# Design review: an antibody Fv against Natterin-3

The target was Natterin-3 from Entelegynae, possibly a single domain of it.

Target sequence: MAYCGPTSYRPVAEWVQASNGSLPPNAIEVGYDGGDIIYVGRAHHQGDNIPGKFVPSHGSCYVAWGGEEHAYHQYEVLVAPYGVTLEWRFASGSDLPPGAIQGGSTADGEPLFIGRVNHDGAMCSGKVHPSHGVLYVPYGGQECPHDTFEVLVARTINF

Starting Fv: VH: EVQLVQSGAEVKKPGASVKVSCKASGYTFASYIIHWVRQAPGQGLEWIGGILPGIDKIKYRRKFQGRVTMTADTSTSTVYMELSSLRSEDTAVYYCTRDPGEGPSYQDEYWGQGTLVTVSS VL: DVQVTQSPSSLSASVGDRVTITCRSSQSHELDWLYKLVSWYLHKPGKAPQLLIYGVSHRASGVPDRFSGSGSGTDFTLTISSLQPEDFATYYCLQTYNMLWTFGQGTKVEIK

The predicted pose of the binder on its target:
């Protein structure tokens, strides 16, 4: 729960609908895969709402599911409006730091969190799956597990 | 079609070791956890541990820590469970099973056929 | 460590009876409120265990409607609304977290 300033709207992280490579302002950067900037995206797959990686140059958001990488041309992008502070915090397994953002869920209601990791030289984002104790990232057609990673957290700042 | 095929039955003496194999096919081996579960005669199901082959992440039940070693060979899509310092109470049927996870149908789960390990003098 | 306790450990029942089996997990701190995935298995001698219920309340493929699951927090229930001859077996709950599996001790359902 992020602190909102004294404005007419709440400055919290939001999911914005997008398609075919469109990139809304204030999208959350994950890192780079070669010359491509990777952003935090999300797509529905088989009843799951899955955090993954949005690659504007590919026109696609990719999500990991069922051992495979799945591409979507209609997706959501995580944005941080002015005044919202998000950061990447080191984590392993299911020991998540306070403020970890729930980026989605399985069809059964298990929360999925947002993580990133360097996978073979590419900074990839994906889903942190608490019952398995891993981050899964979509890469190279596959669902790729990692047990140490960074998780996206919201930081509350009071002055 | 997902299949898990285990090695055959073993008879061992107390103090020996046994290594049971579980060959997987029909899915992305590196992405799914394989668990080992046993049932001794007259006993309930007992989880031994699990391995995620793609990164060699391994968890063991505390009771077995120090006596069990799990490994995976991605080139043959095979996991192994080795239990050392065998005792008569280790006599059991040992199963490998793929974690249902989030695969195409988490309603479908897959078990190996079981491997009877008998420990007797 | 998480401990999982089933109740009862055994019961005798007749075909047509309603049977309720409970499963209670010990609560570890904070992370348990994120989720508790509970599954229920049926096990008969000489066969591998069979998944009945996953995600607390969802029936696995091919499982009859007489099986249902419910619960939240630390308390979970498997209900068989009308026992059939094929339902006499041992039932296990399974709790998963961080790649760890914890089985309950089992509930043997026997013919009366």
């Amino acid at each position: 729960m992020a602190y909102c300033g004294p404005t007419s709207y709440r400055p919290v992280a939001e999911w914005v609908q997008a398609s075919n490579g469109s990139l809304p302002p204030n999208a959350i950067e994950v890192g780079y895969d070669g010359g491509d900037i990777i952003y935090v995206g999300r797509a529905h797959h088989q009843g799951d709402n899955i955090p993954g990686k949005f690659v504007p140059s590919h026109g696609s958001c990719y999500v990991a599911w069922g051992g495979e990488e799945h591409a979507y041309h209609q997706y959501e992008v995580l944005v941080a409006p002015y005044g919202v502070t998000l950061e990447w915090r080191f984590a392993s397994g299911s020991d998540l730091p306070p403020g970890a953002i729930q980026g989605g869920s399985t069809a059964d209601g298990e929360p999925l969190f947002i993580g990133r990791v360097n996978h073979d030289g590419a900074m990839c984002s994906g889903k942190v799956h608490p019952s398995h104790g891993v981050l899964y990232v979509p890469y190279g057609g596959q669902e790729c597990p990692h047990d140490t990673f960074e998780v996206l957290v919201a930081r509350t700042i009071n002055f | 079609e997902v299949q898990l095929v285990q090695s055959g039955a073993e008879v061992k003496k107390p103090g020996a070791s046994v290594k049971v194999s579980c060959k997987a096919s029909g899915y992305t081996f590196a992405s799914y956890i394989i668990h080992w579960v046993r049932q001794a005669p007259g006993q309930g199901l007992e989880w031994i541990g699990g391995i995620l082959p793609g990164i060699d992440k391994i968890k063991y039940r505390r009771k077995f820590q120090g006596r069990v070693t799990m490994t995976a060979d991605t080139s043959t899509s095979t996991v192994y469970m080795e239990l050392s310092s065998l005792r008569s109470e280790d006599t059991a049927v040992y199963y490998c099973t793929r974690d249902p996870g989030e695969g195409p149908s988490y309603q479908d789960e897959y078990w190996g056929q079981g491997t009877l390990v008998t420990v007797s003098s | 460590d998480v401990q999982v306790t089933q109740s009862p450990s055994s019961l005798s029942a007749s075909v047509g009876d309603r049977v309720t089996i409970t499963c209670r997990s010990s609560q570890s701190h904070e992370l348990d409120w994120l989720y508790k995935l509970v599954s229920w298995y049926l096990h008969k001698p000489g066969k591998a265990p069979q998944l009945l219920i996953y995600g607390v309340s969802h029936r696995a493929s091919g499982v009859p409607d007489r099986f249902s699951g419910s619960g939240s927090g630390t308390d979970f229930t498997l209900t068989i609304s009308s026992l059939q001859p094929e339902d006499f077996a041992t039932y296990y709950c399974l709790q998963t977290y961080n790649m760890l599996w914890t089985f309950g001790q089992g509930t043997k359902v026997e013919i009366k």

The site spanned strands and loops, including W65–G67, S94, the acidic pair D108 and E110, much of K127–Y136, and E143–D147. Binder residues are marked HC (heavy chain) or LC (light chain), and target residues have no prefix. Numbering runs sequentially along each chain. All structures and binding outcomes here were computed, not measured.

## 1. HC E102V and LC Y35R

The HC E102V, LC Y35R mutant looked like a large step backward in predicted binding. HC E102 had packed against W65 and formed a salt bridge with K127, despite acidic D48 and E143 nearby. LC Y35 had no stable contact. Losing the bridge may have mattered, but the mutant could not be placed reliably, and neither mutation was isolated.

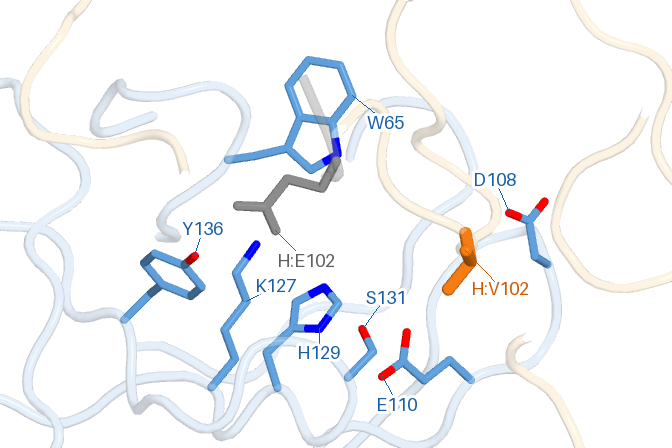
HC E102V is overlaid on the earlier pose near W65, K127 and Y136, with the old side chain gray, the new one orange and target residues blue. Here and below, any dashes link polar atoms that lie close in one sampled model; the description keeps to bonds found in a majority of the models.

## 2. HC G101R

Once HC G101R was in the starting sequence, predicted affinity was higher. Glycine had only grazed H132. Arginine packed against it and formed salt bridges with D108 and E110, suggesting that a long, positive side chain suited this acidic patch. HC K57 and HC E102 also gained hydrogen bonds to the backbones of H132 and G66, respectively. This became the best design so far.

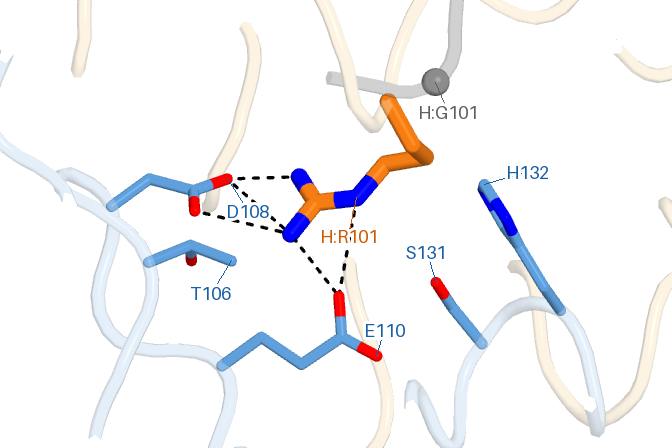
HC G101R is shown with D108, E110 and H132.

## 3. HC Y32L and LC M99Y

The mutant carrying HC Y32L and LC M99Y had lower predicted affinity than the best design so far. Leucine gave up the packing and backbone hydrogen bond that HC Y32 had made with G66. LC Y99 kept methionine's contacts with S131 and H132, though neighboring contacts with S94 and P130 were lost. Either mutation could have contributed.

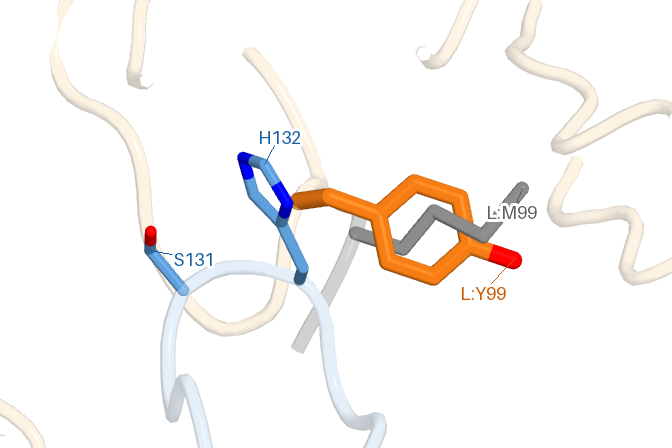
LC M99Y is shown beside S131 and H132.

## 4. HC I55E and HC R101Y

With HC I55E and HC R101Y, predicted affinity fell sharply, and no dependable pose emerged. HC I55 had rested on P145, H146 and D147, where glutamate might be repelled by the aspartate. Neutral tyrosine could not replace the salt bridges of HC R101.

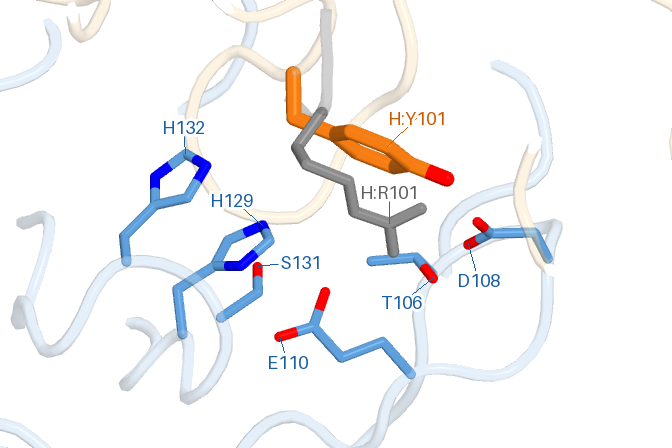
HC R101Y is overlaid on the earlier pose near D108, E110 and H132.

## 5. HC I55F

HC I55F was predicted to be strongly unfavorable for binding. Phenylalanine still lay against P145–D147, but HC S31 and HC Y32 lost their hydrogen bonds to the E143 and G66 backbones, and HC L52 left V134. The larger ring may have shifted the neighboring loops.

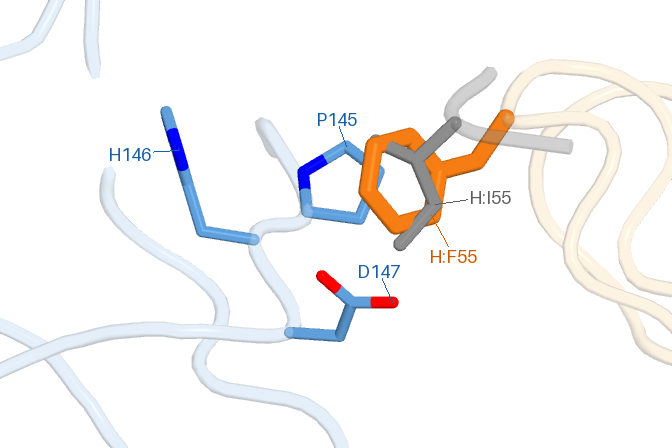
HC I55F is shown against P145, H146 and D147.

## 6. LC W33F

The LC W33F mutant looked like a wash in predicted binding and was not kept. Tryptophan had packed against F113 and P130, whereas the smaller ring found no lasting contact. The hydrogen bond from HC K57 to H132 and the bridge from HC R101 to E110 also disappeared, so these contacts seemed dispensable here.

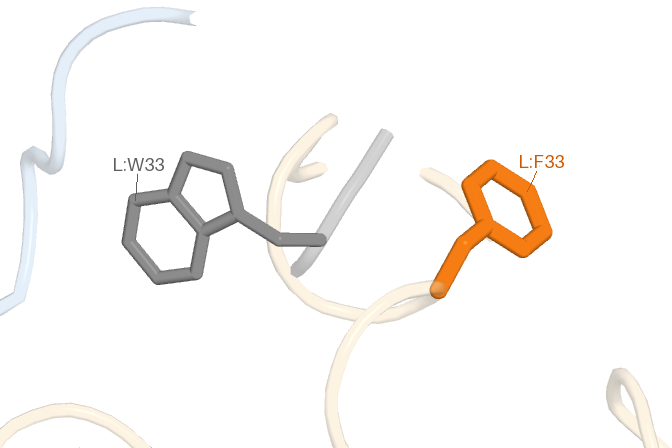
LC W33F is shown with the old binder overlaid on the new pose and no target residue close enough to draw.

## 7. HC L52A and LC Y97F

Once HC L52A and LC Y97F were introduced, expected affinity was lower. Alanine lost leucine's hydrophobic packing against V134 and P145, while LC F97 still met S94. HC R101 also switched from D108 and E110 to Y136 and E143. The lost packing was a plausible cause, though it was not tested alone.

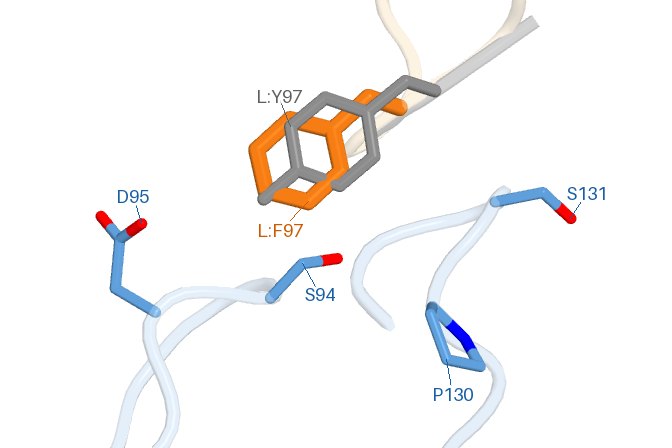
LC Y97F is shown with S94, D95, P130 and S131.

## 8. HC Y32R and HC L52Y

Compared with the best design so far, the HC Y32R, HC L52Y mutant had lower computed affinity. HC Y52 retained V134 and P145 and added packing and a hydrogen bond with Y136. However, HC R32 only brushed G66, and nearby contacts with G67, E143 and H146 vanished. These losses apparently outweighed the gain.

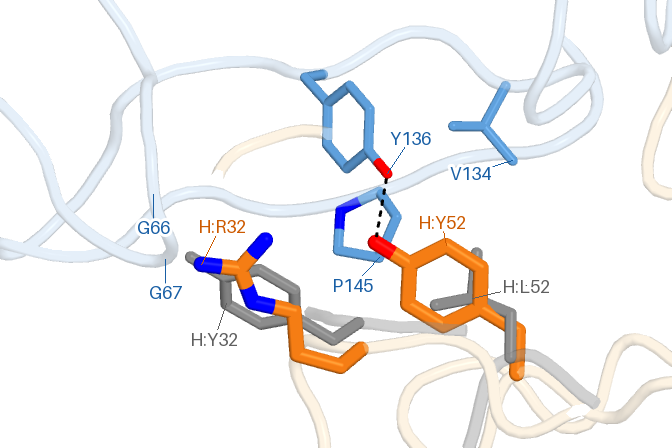
HC L52Y and HC Y32R are shown with G66, G67, V134, Y136 and P145.

## 9. LC Y35A

With LC Y35A, predicted affinity stayed about where it was, and tyrosine was retained. Neither side chain consistently touched the target. Removing this ring was therefore unlikely to explain mutant 1, although adding arginine might have mattered.

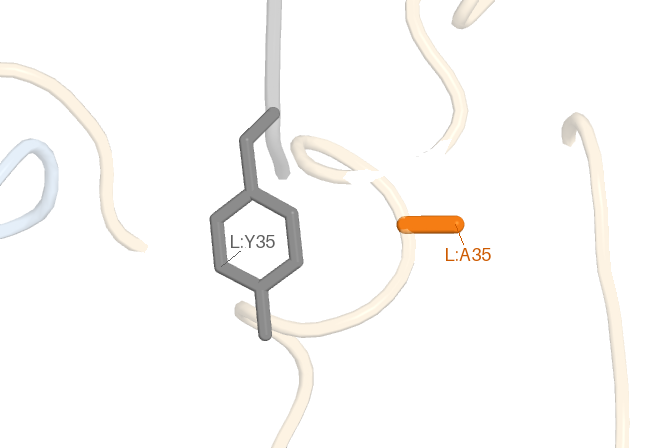
LC Y35A is shown with the old binder overlaid on the new pose and no target residue within drawing range.

## 10. HC A30W and HC S105Y

Together, HC A30W and HC S105Y were unfavorable for modelled binding. Alanine had skimmed P145, whereas tryptophan packed against Q142, C144 and P145. HC position 105 had no regular contact before or after, and HC K57 lost its H132 bond. The contacts did not explain the decline.

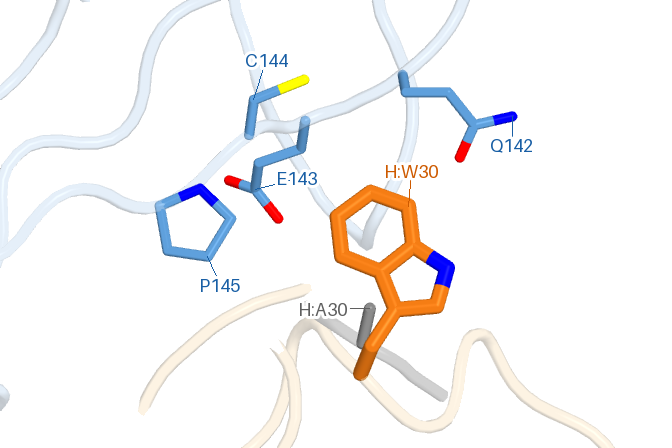
HC A30W is shown beside Q142, E143, C144 and P145.

## 11. HC I55L

The HC I55L mutant looked like a major setback in predicted binding. Leucine touched P145, H146 and D147 just as isoleucine had, so the contacts offered no explanation. Since phenylalanine also fared badly, the fit may have depended on isoleucine's beta-branched shape.

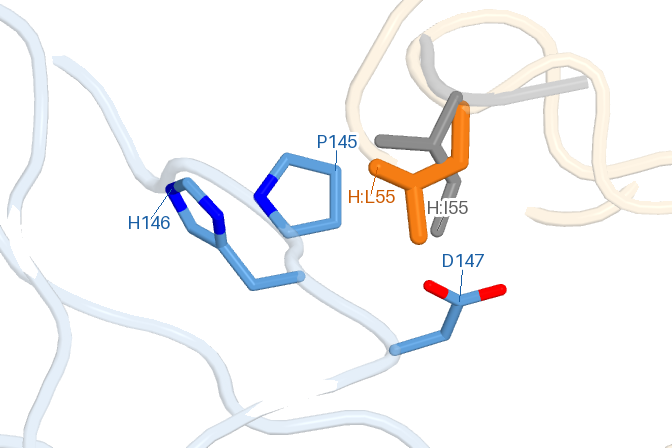
HC I55L is shown against P145, H146 and D147.

## 12. HC K57E

Once HC K57E was in place, predicted affinity was much lower, and the pose was uncertain. Lysine had donated hydrogen bonds to the H132 and G133 backbones and lain against D147. Glutamate could not donate those bonds and probably repelled D147.

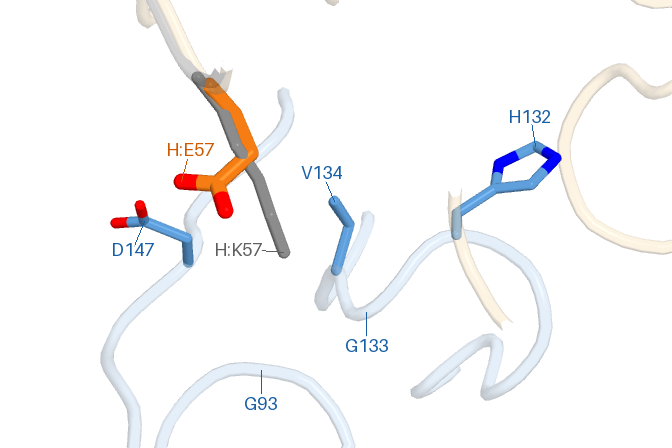
HC K57E is overlaid on the earlier pose near H132, G133 and D147.

## 13. HC I55P and HC R101K

The HC I55P, HC R101K mutant had far lower predicted affinity than the best design so far, with no trustworthy pose. Proline may have distorted the loop facing P145–D147. Lysine kept the charge suited to D108 and E110 but lacked arginine's reach and broad hydrogen-bonding group. The two effects could not be separated.

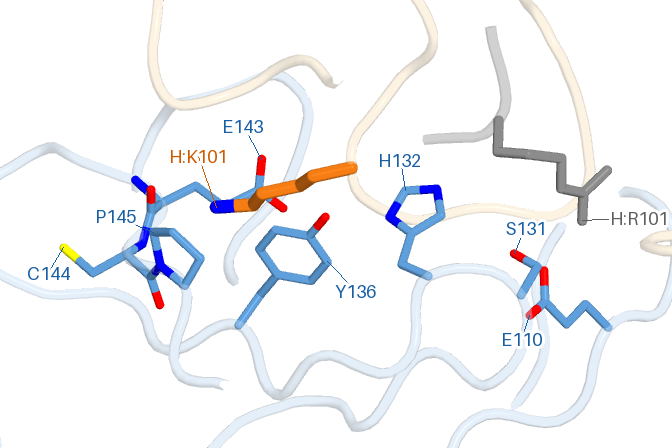
HC R101K is overlaid on the earlier pose near E110, H132, Y136 and E143.

## 14. HC S105P and LC V56A

With HC S105P and LC V56A, predicted affinity rose. Neither position held a stable target contact before or after, and HC K57 lost its H132 bond, so contacts did not account for the gain. Proline may have stiffened CDR-H3, or alanine may have eased packing around CDR-L2. Both joined HC G101R in the best design so far.

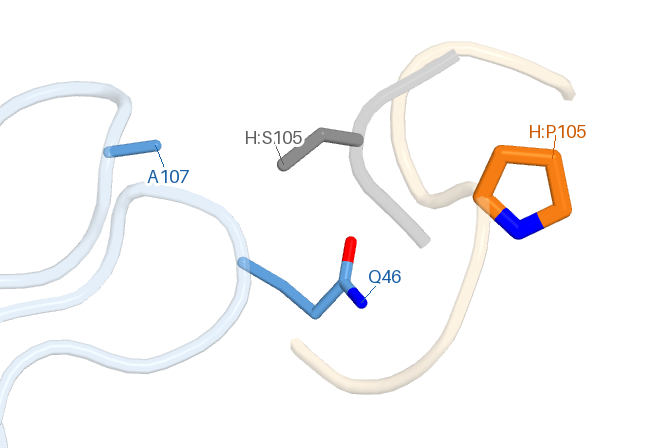
HC S105P is shown with Q46 and A107.

## 15. HC Y32I and LC N98D

Adding HC Y32I and LC N98D was predicted to be unfavorable. Isoleucine lost tyrosine's packing against G66, while LC D98 preserved the S94 and P130 contacts and added a hydrogen bond to S94. Every replacement of HC Y32 had loosened the G66 contact, a plausible shared cause, but each came with another mutation.

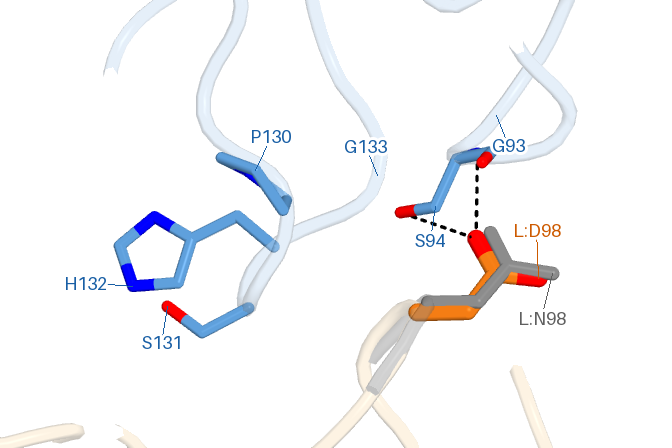
LC N98D is shown with G93, S94, P130 and S131.

## 16. HC I33R and LC G55L

The HC I33R, LC G55L mutant looked far worse in predicted binding and adopted a different pose. HC I33 had packed against H132, which arginine scarcely reached. LC position 55 remained at the fringe of D108. Added bulk at either position, or the new charge, may have displaced the binder.

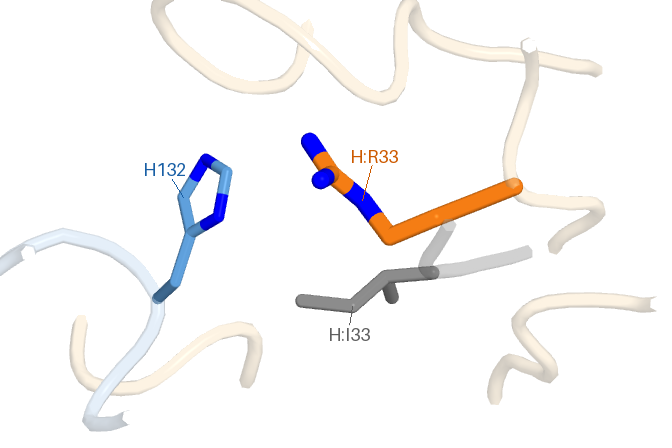
HC I33R is shown beside H132.

## Final design and target preferences

The best design overall was mutant 14, carrying HC G101R, HC S105P and LC V56A. Its predicted binding was far better than that of the starting Fv, and its interface was modelled with moderate confidence.

Final Fv: VH: EVQLVQSGAEVKKPGASVKVSCKASGYTFASYIIHWVRQAPGQGLEWIGGILPGIDKIKYRRKFQGRVTMTADTSTSTVYMELSSLRSEDTAVYYCTRDPREGPPYQDEYWGQGTLVTVSS VL: DVQVTQSPSSLSASVGDRVTITCRSSQSHELDWLYKLVSWYLHKPGKAPQLLIYGASHRASGVPDRFSGSGSGTDFTLTISSLQPEDFATYYCLQTYNMLWTFGQGTKVEIK

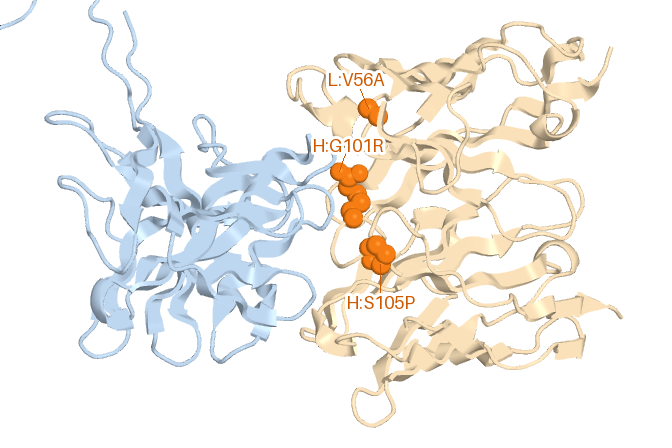
The final complex is shown with the target pale blue, the binder pale orange and the side chains changed from the start as orange spheres.

The predictions favored arginine at HC 101, near D108 and E110. It was the only mutation shown to help on its own, although its salt bridges were not among the final model's steady contacts. They strongly favored isoleucine at HC 55 against P145–D147, and lysine over glutamate at HC 57 beside G133 and D147.

Paired mutants gave more tentative support to tyrosine at HC 32 against G66, isoleucine at HC 33 against H132, leucine at HC 52 against V134 and P145, and glutamate at HC 102 facing K127. HC P105 and LC A56 were favored as a pair. LC residues 97–99 held S94 and P130–H132, largely through backbone hydrogen bonds, while LC positions 33 and 35 tolerated smaller side chains.

The predictions argued against placing acids near D147, replacing HC I55 even conservatively, or assuming that a bulkier side chain with extra contacts would improve binding.